Redesigning an antibody Fv against a Saccharomonospora TUDOR domain protein

The target is the Hypervirulence associated protein TUDOR domain-containing protein from Saccharomonospora, possibly one domain of it.

Target sequence (residues unprefixed): MAEFKKGDRVRWDAGNQSSVGTVERKITSDTEAGGRSVRASEEHPQYLVRSEKSGKTAVHHPDKLHKAD

Starting Fv (heavy chain H:, light chain L:, each numbered sequentially): VH: EVKLDETGGGLVQPGRPMKLSCVASGFTFSKFAQNWVRQSPEKGLEWVAQIMRPEYLGETYYSDSVKGRFTISRDDSKSSVYLQMNNLRAEDMGIYYCTSRNVYVDYWGQGTLVTVSA VL: DVVMTQTPLSLPVSLGDQASISCRSSQSLEDSYGTNWLHWYLQKPGQSPKLLIYKASNRASGVPDRFSGSGSGTDFTLKISRVEAEDLGVYFCSQVLQVPYTFGGGTKLEIK

Computed backbone of the complex, before any changes:
């Protein structure tokens, strides 16, 4: 299972586009974040990331995120 | 006991500003997202704005009908959330509720009436 | 925006009747983990809305077991097995999947 920390630079796909950004927070419990309701747990965390280009945040499952240089 | 107490409503002329306040007690305020929801006979319940928990960066979101005119803010040291409303229009009138929400609960205040009259 | 449509708009009942209220969304409210982000609220006369059901089927704290929620995706139902006088008021559904959060138009439960 991929694990990330605050400050990691990551890449993810959104539709047919690719985004690059920074991990801002690990989410380990059900919460609202990134403009949506998020299901998460310690065993199944999600990550709040911020896009470099748009400055907007999103919440993604670790399987959708890849470390970037 | 949980309480949310809105203040600051009243009569205002179109184009003028008004600021609403909401003070919370009986729960850990910093663990909740804060929202404003308004209610009118014409539009029913309408979500207005949200500010996220400080842990999730306190990001703000607005309905399109108020974007650029309204500003939500929070002061967790006072367990308070605010709504600065600028350039008020007739379509903004209604009862404004503050709500404190996570995915399991959604606490609502009693509301404060905003009347916009020429 | 996700449009929420409630039916009926008015539901006259006798005390002790079963009541059923429908809520449809213009988009699926189910996330990738199977969670349906649909809440139900009751607004009694002169009061603010109060949460009744969260995540389609879970009763909020203090809500009697005569209330039940069901459904998934775009179609949801609230049932009251035996209507009592304190159940009267306006019921709203709301999607809480993502901003902008949206509400149904309401269903007024009233004595016929």
């Amino acid at each position: 299972m991929a694990e990330f920390k605050k400050g990691d630079r990551v890449r993810w796909d959104a539709g047919n586009q690719s985004s690059v950004g920074t991990v801002e927070r690990k989410i380990t419990s059900d919460t609202e974040a990134g403009g949506r309701s998020v299901r998460a747990s310690e065993e199944h965390p999600q990550y709040l990331v911020r896009s470099e280009k748009s400055g907007k945040t999103a919440v993604h499952h670790p399987d959708k995120l890849h470390k970037a240089d | 006991e949980v309480k949310l107490d809105e203040t600051g409503g009243g009569l205002v002329q179109p184009g003028r500003p008004m600021k609403l306040s909401c003070v919370a007690s009986g729960f850990t305020f910093s663990k909740f997202a804060q929202n404003w929801v308004r209610q009118s006979p014409e539009k029913g319940l309408e979500w207005v704005a949200q500010i996220m928990r400080p842990e999730y960066l306190g990001e703000t979101y607005y309905s399109d009908s108020v974007k650029g005119r309204f500003t939500i803010s929070r002061d967790d040291s006072k367990s308070s959330v605010y709504l600065q409303m600028n350039n008020l229009r007739a379509e903004d009138m209604g009862i404004y509720y503050c709500t404190s929400r996570n995915v399991y609960v959604d606490y609502w205040g009693q509301g404060t009436l905003v009347t916009v009259s020429a | 925006d996700v449009v929420m449509t409630q039916t009926p708009l008015s539901l006259p009942v006798s005390l002790g009747d079963q009541a059923s209220i429908s809520c449809r969304s213009s988009q699926s409210l189910e996330d990738s983990y199977g969670t349906n982000w649909l809440h139900w609220y009751l607004q009694k006369p002169g009061q603010s809305p109060k949460l009744l059901i969260y995540k389609a089927s879970n009763r909020a704290s203090g809500v009697p077991d005569r209330f039940s929620g069901s459904g998934s995706g775009t179609d949801f139902t609230l049932k009251i097995s035996r209507v009592e006088a304190e159940d009267l008021g306006v019921y709203f559904c709301s999607q809480v999947l993502q901003v902008p959060y949206t509400f149904g138009g309401g269903t007024k439960l009233e004595i016929k």

All structures and outcomes here are computed predictions, and none has been confirmed by experiment.

1. What do H:P54A and H:L57Y do together? In CDR-H2, H:P54 has no steady target contact, while H:L57 rests against E24 and L48. Result: the modelled interaction gets stronger, and this becomes the parent sequence. H:Y57 keeps the L48 contact and hydrogen bonds to E24, while H:A54 remains unengaged. The new bond may help, but the two replacements cannot be separated here.

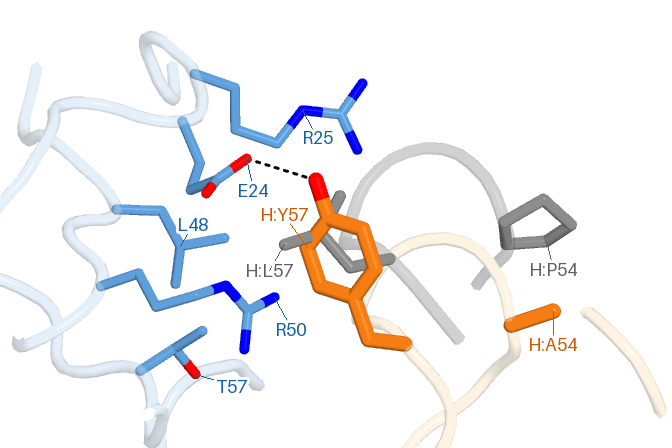
H:L57Y and H:P54A with E24, R25, L48, R50 and T57; old side chains are gray, new ones orange and target residues blue. Dashes in these pictures mark polar contacts in a single prediction; the description keeps to bonds found in a majority of the models.

2. What about H:Y57L with L:K55R? The tyrosine bonds to E24 and touches L48, and L:K55 in CDR-L2 forms a salt bridge with D30. Result: the pair underperforms in silico. L:R55 keeps the bridge but lies near the positive R39, and leucine cannot hydrogen bond to E24. Either could be responsible.

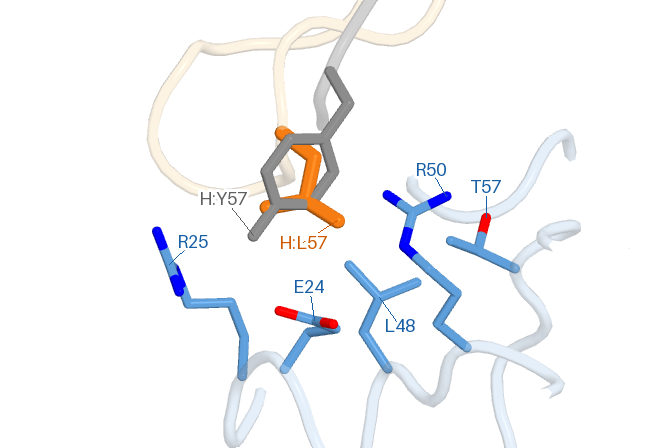
H:Y57L beside E24, R25 and L48.

3. How do H:Y57F, H:E59K and L:L97I fare? H:Y57 bonds to E24, H:E59 pairs with R50 and bonds to T57, and L:L97 in CDR-L3 shares a backbone hydrogen bond with S37. Result: the design is far less likely to bind, by the model. No reliable complex emerges, so repulsion between the new lysine and R50 is only a plausible guess.

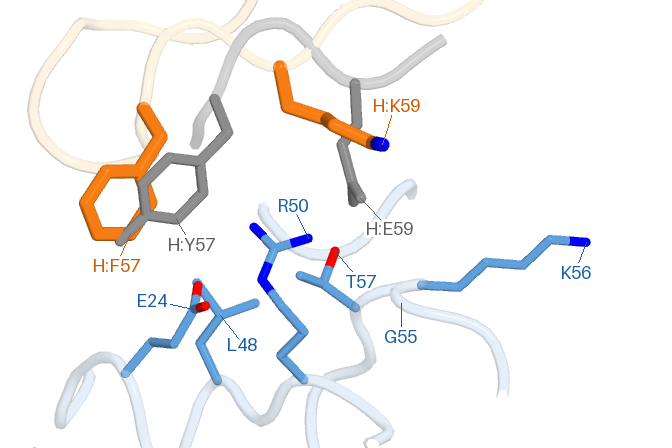
H:Y57F and H:E59K with E24, L48, R50 and T57.

4. What follows from H:N102R and L:Y33D? H:N102 in CDR-H3 grazes E32. L:Y33 in CDR-L1 lies against R39, H44, Q46 and H61 and bonds to the backbone of H44 and P45. Result: predicted binding is far weaker. The Fv cannot be placed with confidence. Losing the broad aromatic contact may matter, as may the added bulk of arginine.

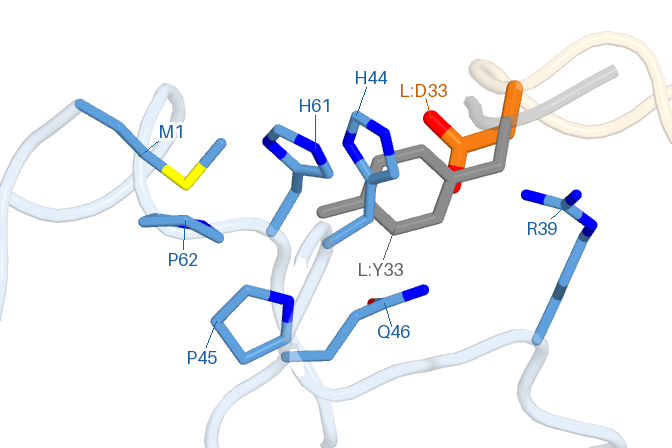
L:Y33D with R39, H44, P45, Q46 and H61.

5. How does H:Q50H combine with L:K55R? H:Q50 in CDR-H2 hydrogen bonds to E32, and L:K55 pairs with D30. Result: this is expected to be a weaker binder. Histidine only brushes E32, though L:Y101 gains a bond to it, and L:R55 again bridges to D30 near R39. H:E59 loses its bond to the T57 backbone, which may contribute.

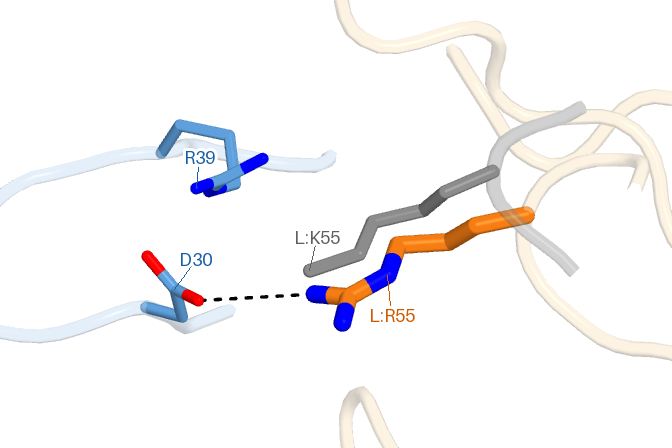
L:K55R with D30 and R39.

6. What happens with H:A33V, H:Q50H and H:M52S? H:A33 in CDR-H1 scarcely reaches E32, H:Q50 bonds to it, and H:M52 covers E32, A33 and G35. Result: the trio outperforms in silico and becomes the parent sequence. Valine now presses against E32, histidine skims it, serine has no steady contact, and L:Y101 bonds to E32. The space around this glutamate may be better arranged, though no single replacement can take the credit.

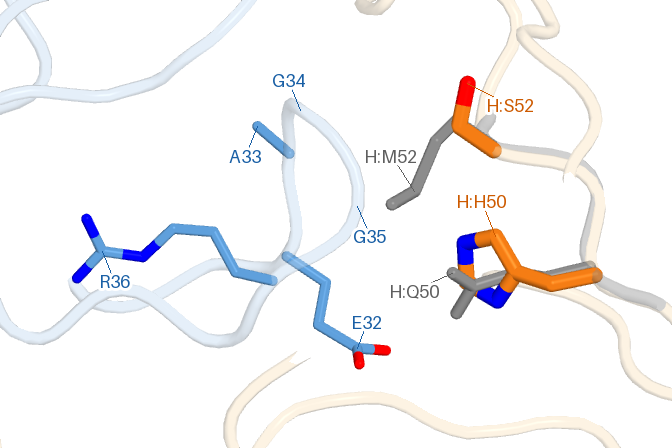
H:M52S and H:Q50H with target residues E32 through R36.

7. Where do H:H50R, H:Y57K and L:V96L lead? H:H50 lightly touches E32, H:Y57 bonds to E24 and leans on T57, and the L:V96 backbone bonds to S37. Result: by the model, binding becomes much less likely. There is no trustworthy structure to explain why, although larger side chains at H:50 and L:96 might crowd the interface.

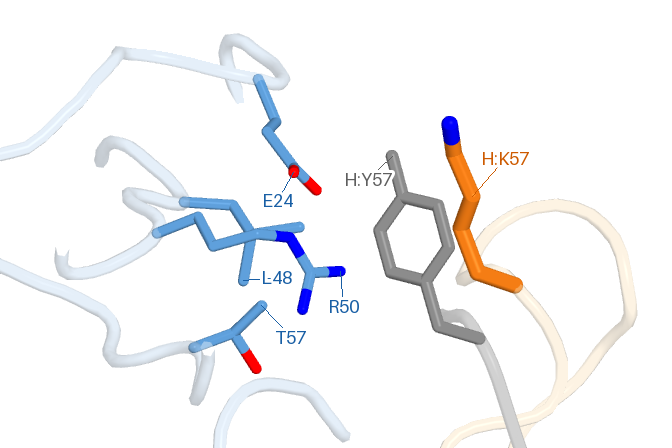
H:Y57K with E24, L48, R50 and T57.

8. What does H:Y57L do alone? In this parent sequence, tyrosine bonds to E24 and contacts T57. Result: the design is predicted to bind more tightly and is carried forward. Leucine nestles against E24, R25 and L48. Nearby, H:E55 trades its salt bridge with R25 for a backbone hydrogen bond, while L:T35 gains a bond to R39. Given steps 1 and 2, the preference at H:57 may depend on the neighbours replaced in step 6.

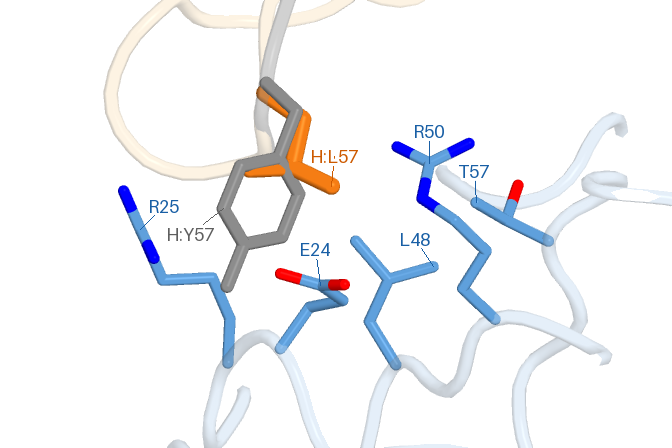
H:Y57L with E24, R25 and L48, the old binder laid onto the new pose.

9. What is the effect of L:T35F and L:L97Y? L:T35 in CDR-L1 hydrogen bonds to R39, and L:L97 holds S37 backbone to backbone. Result: the modelled interaction gets weaker. The S37 bond survives, but phenylalanine merely rests against R39, suggesting that the threonine hydroxyl is useful.

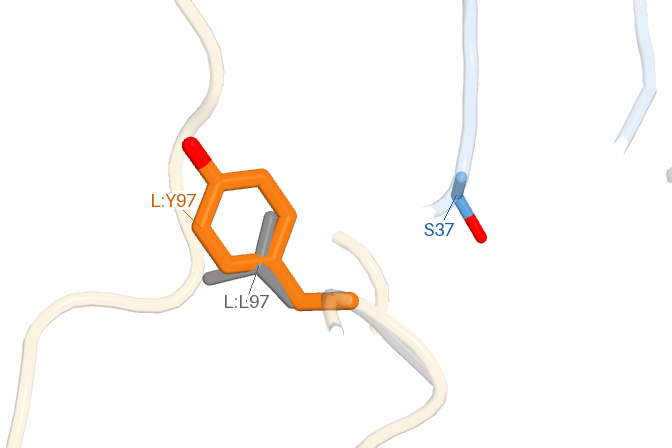
L:L97Y beside S37.

10. How about L:Y33H with L:T35E? L:Y33 now sits against H61, and L:T35 bonds to R39. Result: the variant is predicted to bind more weakly. Both new side chains contact R39, and glutamate forms a salt bridge with it. That bridge apparently fails to make up for the contacts given up.

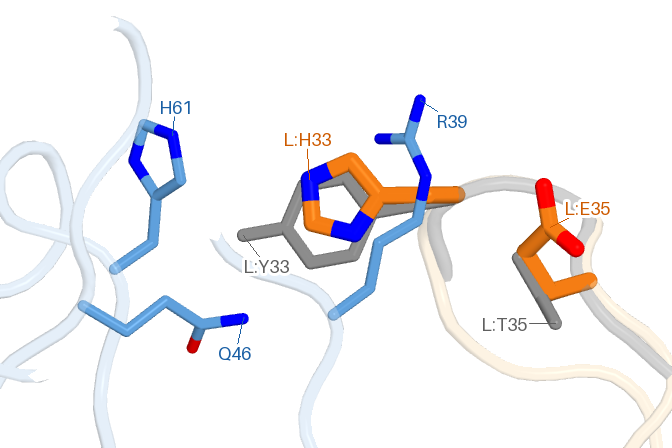
L:Y33H and L:T35E with R39, Q46 and H61.

11. What do H:Y56N and L:W37T change? H:Y56 in CDR-H2 lies across R25, I27 and T31, and the framework residue L:W37 meets S37. Result: the pair underperforms in silico by a wide margin. Asparagine hydrogen bonds to R25, T31 and the E32 backbone, while threonine hardly reaches S37. Small polar groups seem to be poor substitutes for one or both rings.

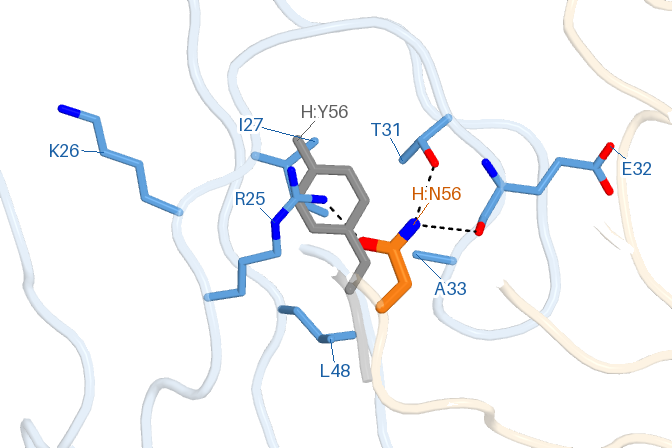
H:Y56N with R25, I27, T31, E32 and A33.

12. What comes of H:Y56E, L:Y33R and L:T35A? H:Y56 covers R25, I27 and T31, L:Y33 touches H61, and L:T35 bonds to R39. Result: a much weaker binder is expected. Glutamate bonds to T31 but leaves R25 and I27, arginine brings positive charge close to R39, and alanine only touches R39. Lost packing and repulsion probably outweigh the new polar contacts.

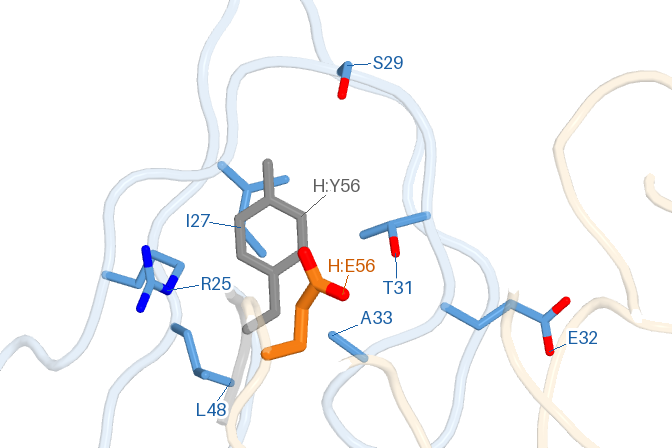
H:Y56E with R25, I27, T31 and A33.

13. Does H:R53K make a difference? This CDR-H2 arginine only skims S29 and T31. Result: predicted binding is weaker. Lysine just reaches T31, and H:L57 loses contact with R25. Arginine may support the loop's shape, but such faint contacts do not settle the cause.

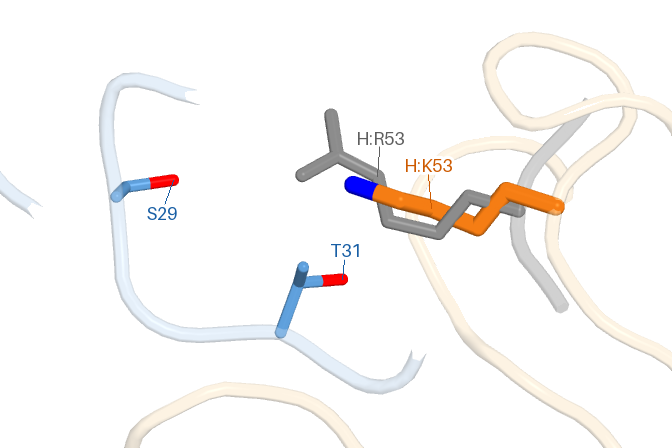
H:R53K near S29 and T31.

14. How do H:L57D and L:W37F perform? H:L57 fits against E24, R25 and L48, and L:W37 against S37. Result: the modelled interaction gets far weaker. Aspartate pairs with R50 but sits close to the negative E24, and H:Y56 slips off I27 and T31. Phenylalanine still meets S37, so aspartate is the likelier cause.

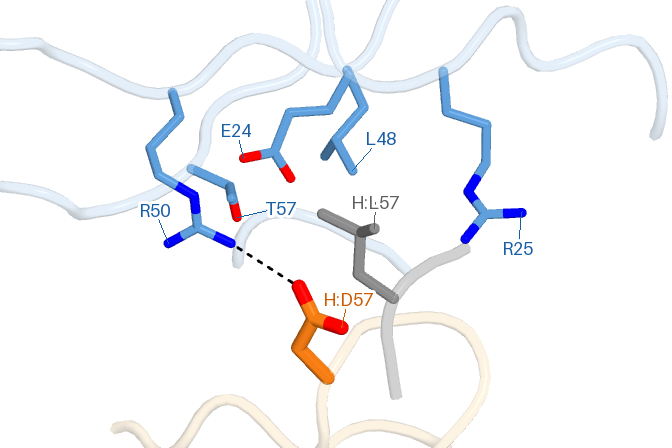
H:L57D with E24, R25, L48 and R50.

15. What about H:E59L and L:V99I? Here H:E59 rests on T57, and L:V99 touches G35 and shares a backbone hydrogen bond with it. Result: the design is far less likely to bind, by the model. The new residues keep those contacts, leaving the drop unexplained. Removing a negative charge near R50 is one possibility.

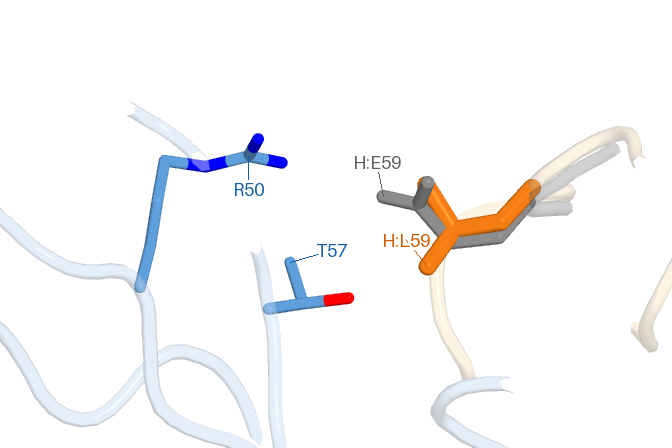
H:E59L with R50 and T57.

16. What happens with H:L57I and H:V103T? H:L57 contacts E24, R25 and L48, and H:V103 in CDR-H3 contacts D30. Result: predicted binding is essentially unchanged, and the parent sequence stays. Isoleucine keeps R25 and L48, and threonine keeps D30, so similar sizes appear to be tolerated.

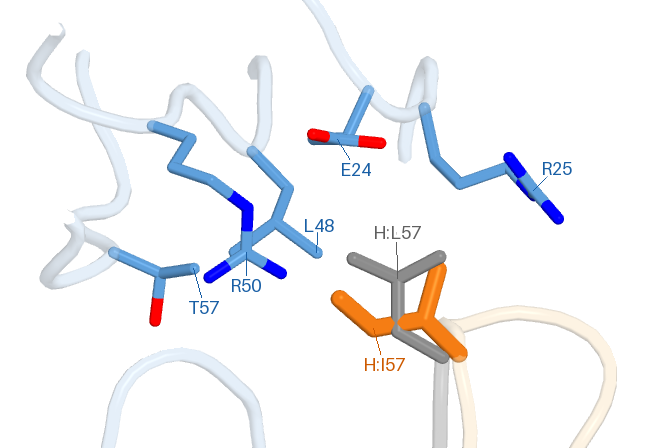
H:L57I with E24, R25 and L48.

17. How does H:V103A combine with L:K55R? Both old residues meet D30, valine by packing and lysine through a salt bridge. Result: the pair outperforms in silico and is kept. Alanine still touches D30, and arginine keeps the bridge despite lying near R39. Since L:K55R also appears in the losses of steps 2 and 5, alanine may supply the gain or make room for arginine; the contacts do not say which.

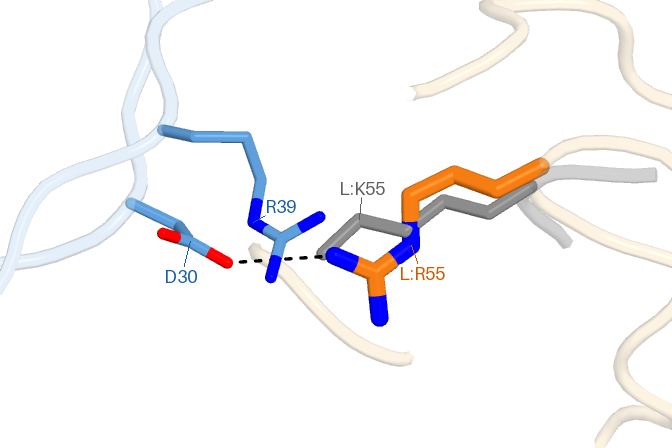
L:K55R with D30 and R39.

The best design is that of step 17, which is predicted to bind far more tightly than the start and has a confidently modelled interface. It carries H:A33V, H:Q50H, H:M52S, H:P54A, H:V103A and L:K55R, with H:57 back at leucine.

Final sequence: VH: EVKLDETGGGLVQPGRPMKLSCVASGFTFSKFVQNWVRQSPEKGLEWVAHISRAEYLGETYYSDSVKGRFTISRDDSKSSVYLQMNNLRAEDMGIYYCTSRNAYVDYWGQGTLVTVSA VL: DVVMTQTPLSLPVSLGDQASISCRSSQSLEDSYGTNWLHWYLQKPGQSPKLLIYRASNRASGVPDRFSGSGSGTDFTLKISRVEAEDLGVYFCSQVLQVPYTFGGGTKLEIK

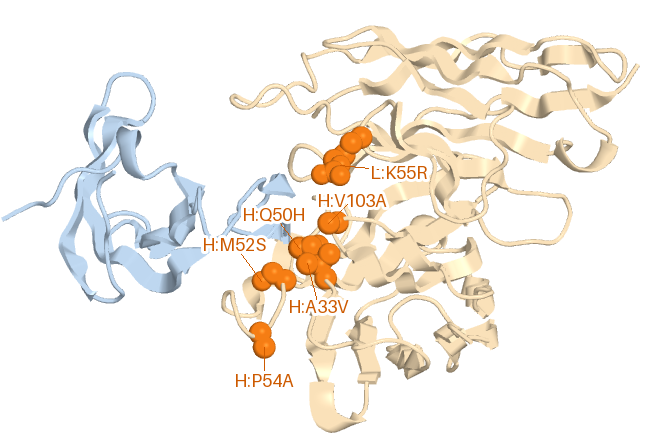
The whole final complex, with the target pale blue, the binder pale orange and side chains that differ from the start as orange spheres.

What does this target want from a binder? The predictions favor positive partners for E32 and D30. E32 pairs with H:R101 and is surrounded by H:V33, H:H50 and a hydrogen bond from L:Y101. D30 pairs with L:R55 beside the small H:A103. The stretch from G35 to S37 is held by the backbone of L:V96, L:L97 and L:V99, with help from the aromatic H:Y61 and L:W37.

On the patch formed by E24, R25, I27 and L48, the predictions favor tyrosine at H:56 and an uncharged, hydrophobic side chain at H:57, with leucine ahead of tyrosine in the later setting. They also favor keeping arginine at H:53, glutamate at H:59 beside T57, tyrosine at L:33, and threonine at L:35 for its hydrogen bond to R39.

The replacements to avoid, by the model, are charges at H:57, loss of the acid at H:59, and polar or charged substitutes for the tyrosines at H:56 and L:33. Most of these come in combinations, so individual blame is uncertain. Still, a new hydrogen bond or salt bridge repeatedly fails to rescue predicted binding when well-placed packing is lost along the way.